# Mutating a minibinder against aspartate racemase

The target was aspartate racemase from Lactobacillales.

Target sequence: MEHFFSIIGGMGTIATESYVRLINSRVKIKCDQDYLNYILVNDAQIPDRTAYIKDHTQPDFFPALRSDVLSQAQLKPDFFVMPCNTAHYYYNELASLTDVPFLHMMRIAIHNFIDNYPNEKRLD

Starting binder: MSRVEQVIFMYGFFMAEALEEGDKERAKLNYNEGKKFLKKHFGMTDKQIRKAFKEMAKRFKDMEEVLNKFLKELE

Every structure and binding effect described here was predicted by computation rather than measured.

## Helix 1 and the hydrophobic patch

Step 1 combined R3Y and Y11N in the binder's helix 1 with F37M in helix 2. The variant was predicted to bind worse than its parent, the best design so far, and was dropped. Y3 added a hydrogen bond to the target's D78 backbone, and M37 kept its predecessor's partners. Y11, however, had rested against target L103 and H104 and hydrogen-bonded to the H104 backbone, whereas N11 only grazed L103. The short, polar replacement may have covered this surface poorly.

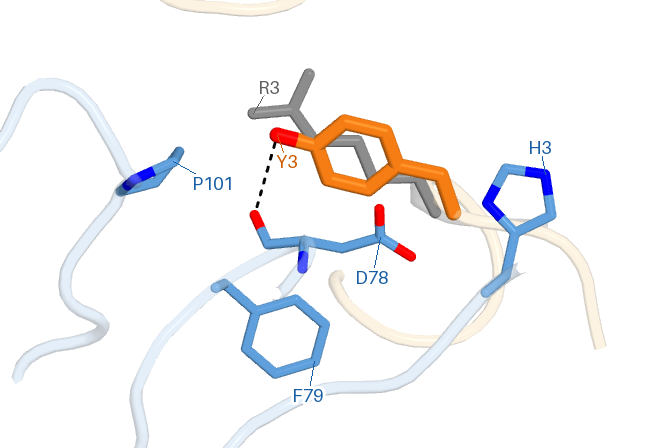
R3Y near target H3, D78, F79 and P101, with the old side chain gray, the new one orange and target residues blue. Only one of the repeated predictions is pictured each time, with dashes for its possible hydrogen bonds; a bond that most other predictions lack is treated as absent in the text.

Step 2 introduced M10F, Y11T and the loop mutation K61Y. The modelled interaction got weaker, so the parent stayed. Position 10 kept target I23 but traded F79 and L103 for F5 and V81, while T11 met M105 in place of L103 and H104. Y61 reached additional target residues, V27 and K28. Withdrawal from L103 was one possible cost, although no mutation was tested separately.

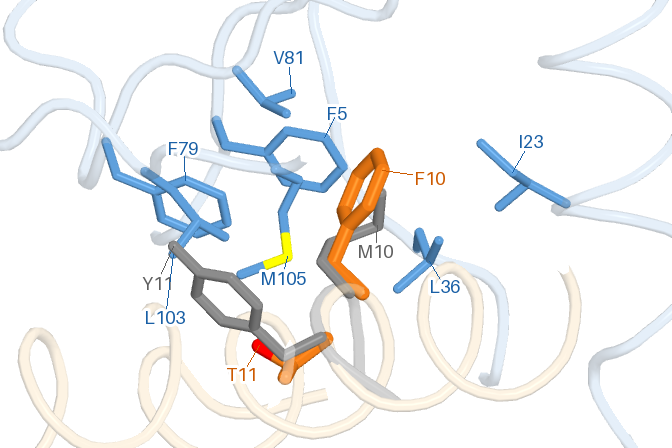
M10F and Y11T among target F5, I23, F79, V81, L103 and M105.

Step 3 made F14W, F42Y and D46E, giving a better predicted binder that became the parent. F14 had touched target V81 and M105. W14 kept both, reached L103 and hydrogen-bonded to Y19, since its indole offers an NH donor as well as a broad nonpolar face. Positions 42 and 46, in helices 2 and 3, had no lasting target contact before or after. Tryptophan was thus the visible candidate for the gain, but its share was not isolated.

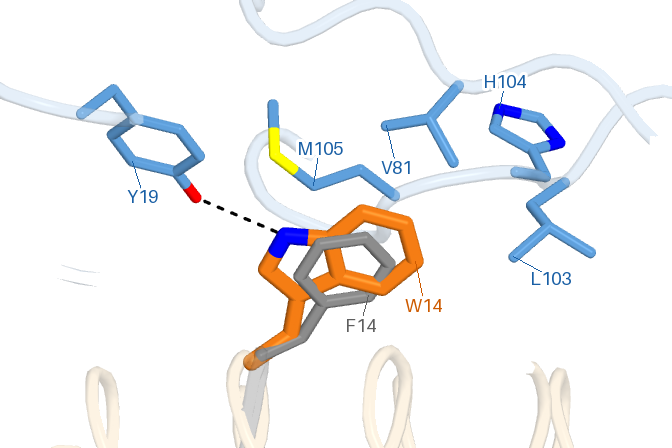
F14W beside target Y19, V81, L103, H104 and M105.

In step 4, the single helix 1 mutation E17V weakened the modelled interaction and was discarded. E17 had hydrogen-bonded to target Y19, which a valine side chain cannot do, and V17 merely brushed target L22 and R26. A polar contact had apparently been surrendered for very little hydrophobic burial.

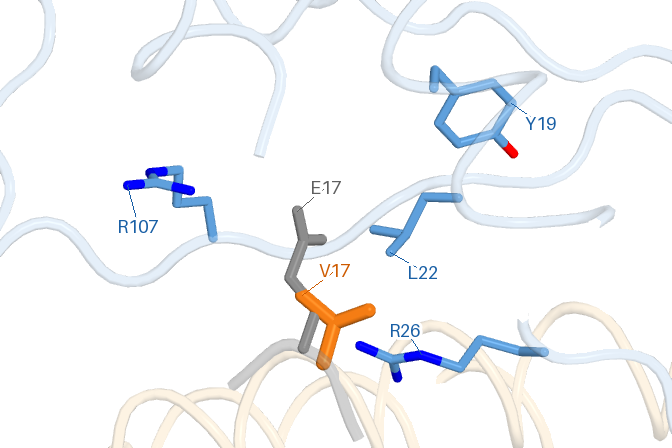
E17V near target Y19, L22, R26 and R107.

## The rim and the aromatic positions

Step 5 brought together R3K, E33K and F60Y; the result was predicted to bind worse and was set aside. K3 remained against target D78, and loop residue 60 remained marginal. On helix 2, K33 kept target H104 but exchanged M106 for a hydrogen bond to the L123 backbone. Since E33 had formed a salt bridge with target R107 in the starting design, a positive charge may have been unwelcome there.

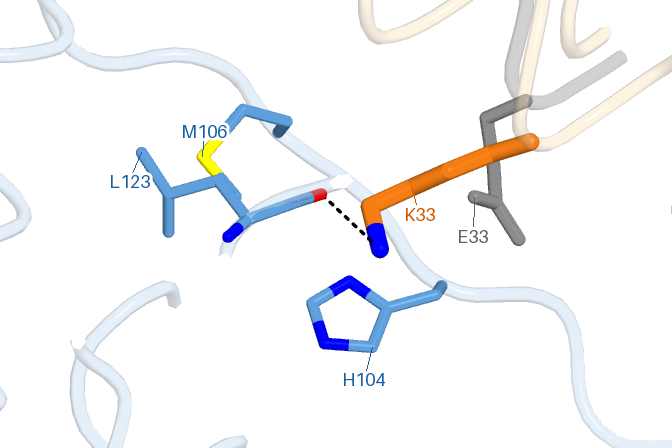
E33K with target H104, M106 and L123.

Step 6 tested W14I alone. It produced a poorer predicted binder, so tryptophan stayed. I14 touched target M105 and R107 but lost V81, L103 and the hydrogen bond to Y19. Hydrophobicity by itself seemed insufficient: a smaller, branched side chain probably could not span the surface that a flat ring covered.

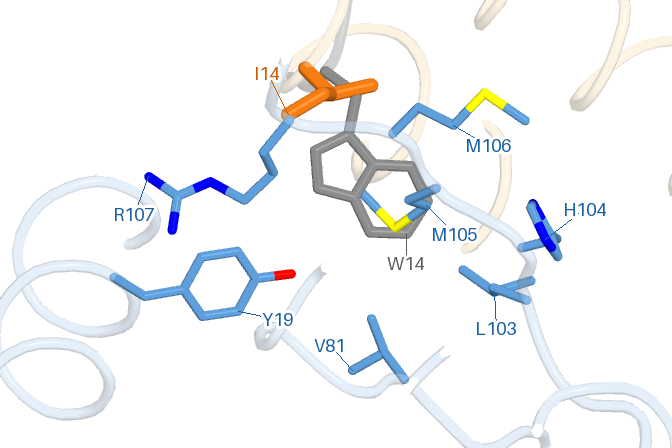
W14I amid target Y19, V81, L103, M105 and R107.

With F60D, in step 7, the modelled interaction got weaker and the parent was retained. F60 had only skimmed target R26 and K28, whereas D60 settled against that arginine. An acid beside a base would ordinarily look favorable, so the contacts did not explain this result.

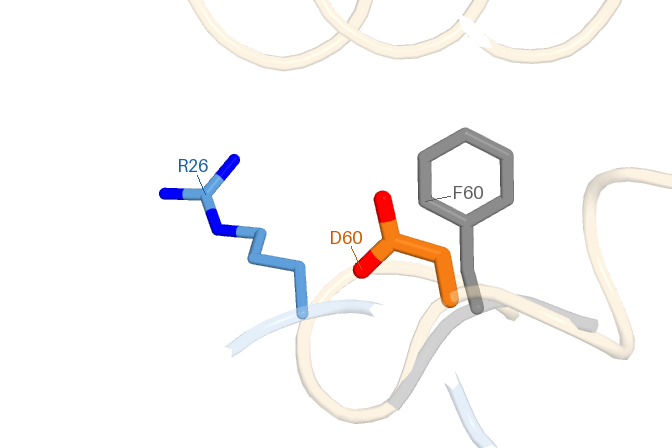
F60D next to target R26.

Step 8 placed one mutation in each helix: R3E, N30V and K58I. This design was predicted to bind worse and was not kept. E3 put a negative charge beside target D78, where arginine had been complementary. V30 lost N30's contact with target M106, including a hydrogen bond to its backbone. Either change could have outweighed the new bond between the I58 backbone and target K28.

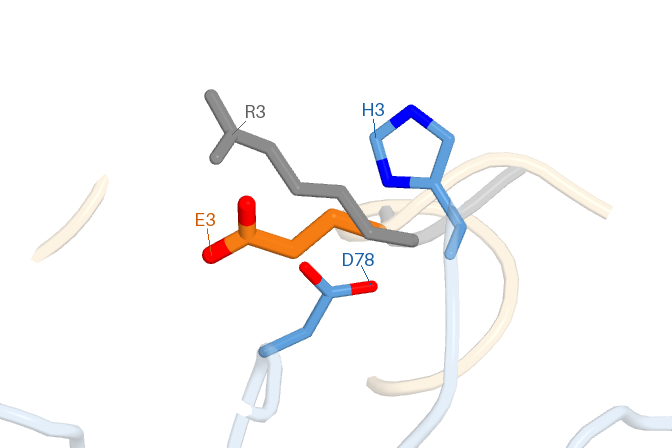
R3E beside target H3 and D78.

Step 9 joined two reversions, W14F and Y42F, to M56A in helix 3. The variant was a far poorer predicted binder and was rejected. F14 still met target V81 and L103 but lacked the Y19 hydrogen bond and the M105 contact. Positions 42 and 56 had no persistent target partner in either design. Shortening M56 might have disturbed the binder's own fold, so the large loss could not be assigned to W14F alone.

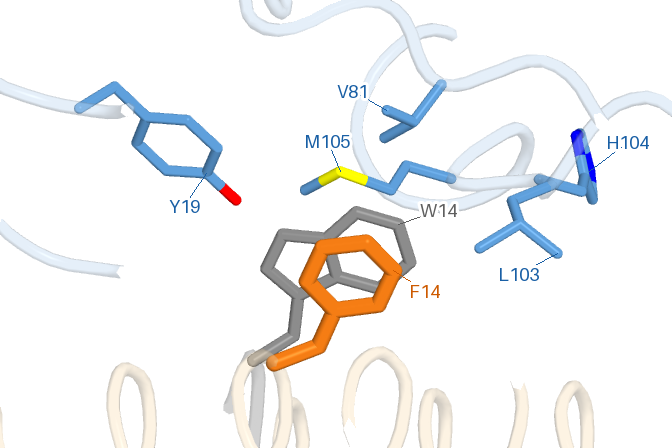
W14F facing target Y19, V81, L103, H104 and M105.

F9V, the helix 1 mutation of step 10, left predicted binding about the same and was not adopted. F9 had lain across target R26, V27 and L36, while valine reached only L36. Meanwhile binder Q6, R59 and K61 gained hydrogen bonds to the target backbone at H3, D34 and S25, respectively. These may have offset the missing ring, or the ring may have contributed little.

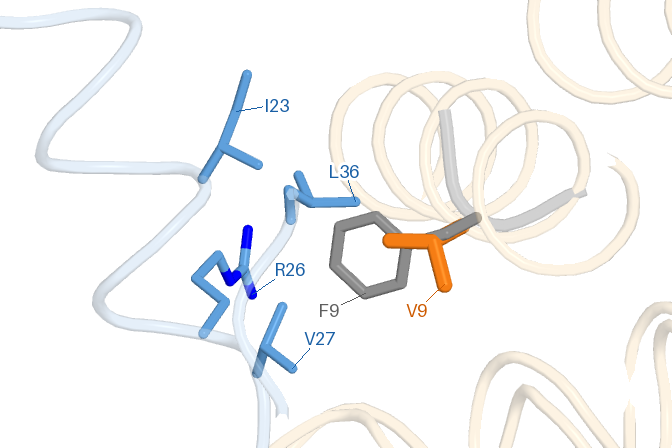
F9V near target I23, R26, V27 and L36.

## Helices 1 and 2 along the target's P101–I108 segment

Step 11 comprised V7A, H41N and K61Q. The modelled interaction got stronger, and all three passed into the new parent. A7 kept target F79 but let go of L103. N41 stayed against target P101, and Q61 preserved the backbone-to-backbone hydrogen bond with target R26. Elsewhere, binder M10 gained target F5, and binder F37 gained F102. Smaller side chains may have let the helices settle, and removing lysine may have eased repulsion near target R26 and K28, but these effects were not separated.

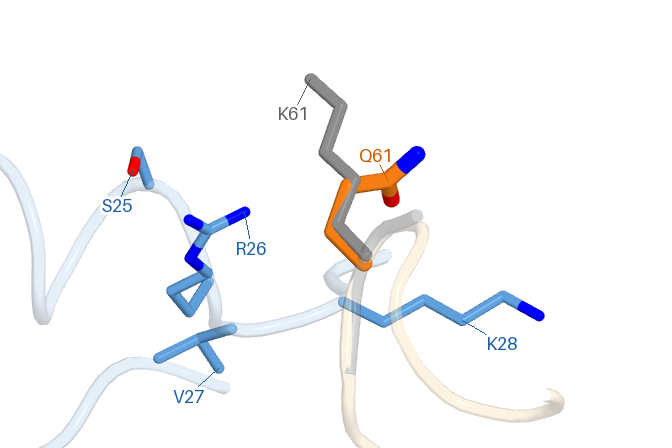
K61Q alongside target S25, R26, V27 and K28.

Step 12 tried Y11I, W14F and N30L, with essentially no change in predicted binding, so the parent stood. I11 retained only target L103, and F14 lost V81 and the Y19 hydrogen bond. L30 exchanged the bond to the target's M106 backbone for nonpolar contact with M105 and I108, while binder R3 gained a salt bridge to D78. These gains may have compensated; in this combination, at least, tryptophan was dispensable.

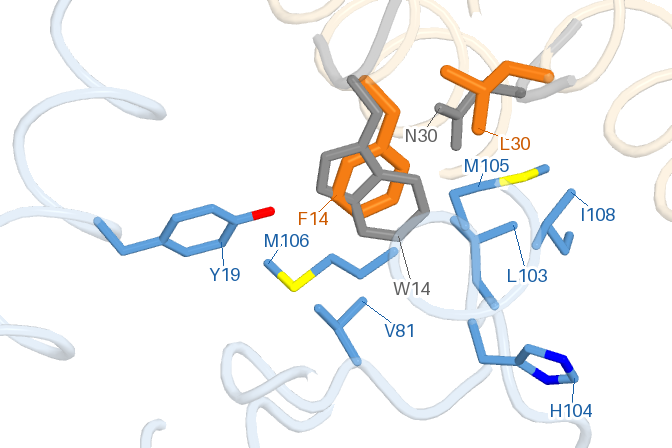
W14F and N30L with target Y19, V81, L103, M105, M106 and I108.

In step 13, I8T on helix 1 was predicted to bind better and was carried forward. Neither isoleucine nor threonine made sustained contact with the target. Binder Q6 and R59 gained hydrogen bonds to the target's H3 and D34 backbones, and a close approach of like charges, binder R26 and target R107, disappeared. The benefit was presumably indirect, but the same shifts had accompanied the neutral F9V, so they did not fully explain it.

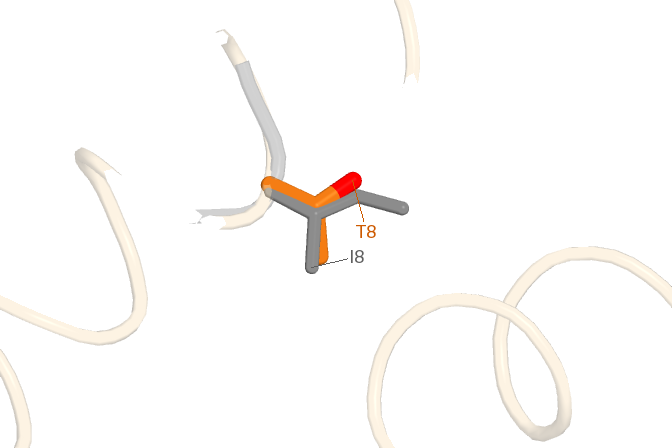
I8T, with no target residue close enough to be drawn.

Step 14 made Y11M, which left the modelled interaction roughly unchanged; tyrosine was kept. M11 preserved the contact with target L103 while losing the hydrogen bond to the H104 backbone. Together with the isoleucine, asparagine and threonine variants, this suggested that nonpolar coverage of L103 mattered more than that bond.

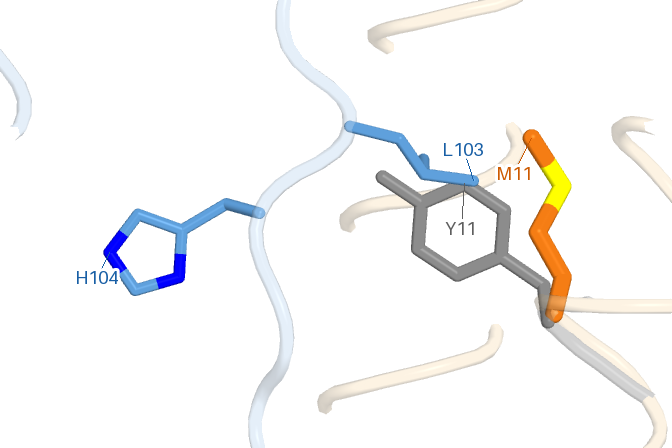
Y11M beside target L103 and H104.

## The flanks near target K28 and R107

Step 15 combined F37L, R59E and Q61E, yielding a poorer predicted binder that was dropped. F37 had spanned target P101, F102 and L103, but leucine reached only L103. Both glutamates kept their main-chain hydrogen bonds, yet E59 lost the bond to the target's D34 backbone, and E61 no longer lay against target R26 and K28. Lost surface contact plausibly outweighed any attraction to those basic residues.

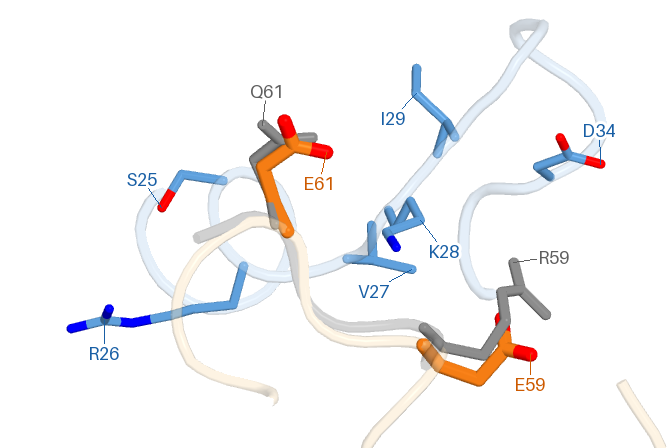
Q61E and R59E near target R26, V27, K28 and D34.

Step 16 introduced W14Y, R26H and R59E into the binder. The design was predicted to bind worse, and the parent remained. Y14 still hydrogen-bonded to target Y19 but left V81 and L103, and E59 again lost target D34. On helix 2, H26 added hydrogen bonds to the target's M106 and I108 backbones. These apparently failed to repay the losses, although the responsible mutation could not be singled out.

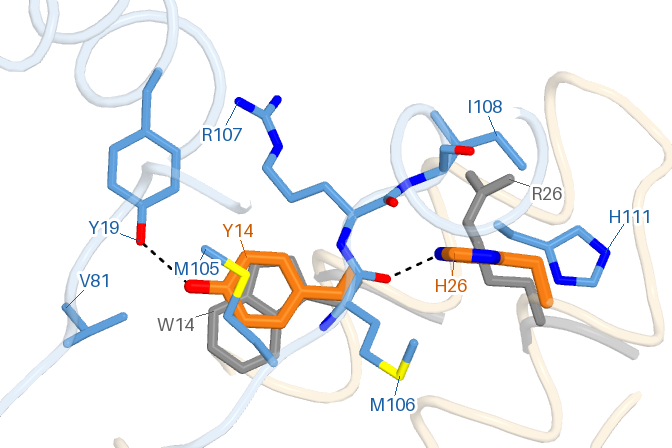
W14Y and R26H among target Y19, V81, M105, M106, R107, I108 and H111.

## The whole interface

The best design was the product of step 13, carrying V7A, I8T, F14W, H41N, F42Y, D46E and K61Q. It was predicted to bind far better than the starting binder, and its interface was modelled with confidence.

Final binder: MSRVEQATFMYGFWMAEALEEGDKERAKLNYNEGKKFLKKNYGMTEKQIRKAFKEMAKRFQDMEEVLNKFLKELE

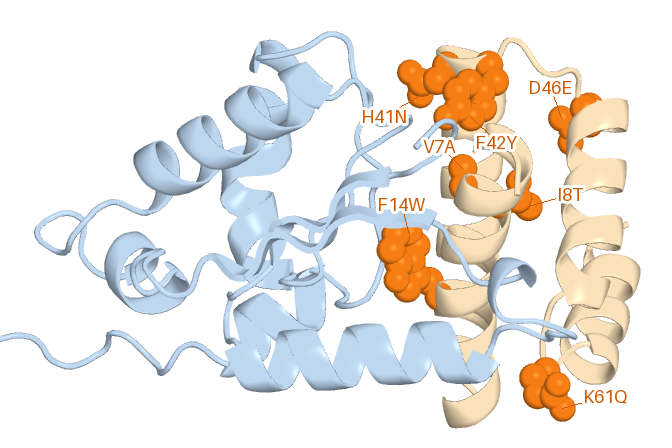
The final complex, with the target pale blue, the binder pale orange and side chains that differ from the start as orange spheres.

The predictions favored a largely nonpolar face on helix 1. Binder M10 and F13 together covered target F5, Y19, L22 and I23, although position 13 was never varied. Position 14 was best served by tryptophan, which spanned target V81, L103 and M105 while bonding to Y19. Position 11 called for a hydrophobic side chain able to reach L103, whereas positions 7 and 9 tolerated smaller ones. Away from the contact surface, threonine was preferred to isoleucine at position 8.

Around that face, the favored designs held F37 against target P101–L103 and used Q6, N30 and R59 to hydrogen-bond to the target's backbone. They also kept R3 near target D78, E20 paired with target R26, and a neutral Q61 bonded through its main chain to that same arginine.

The clearest mutations to avoid were W14I, E17V and F60D, each of which weakened predicted binding alone. With less certainty, the combined mutations argued against short polar residues at position 11, acids at 3, 59 or 61, lysine at 33 and alanine at 56.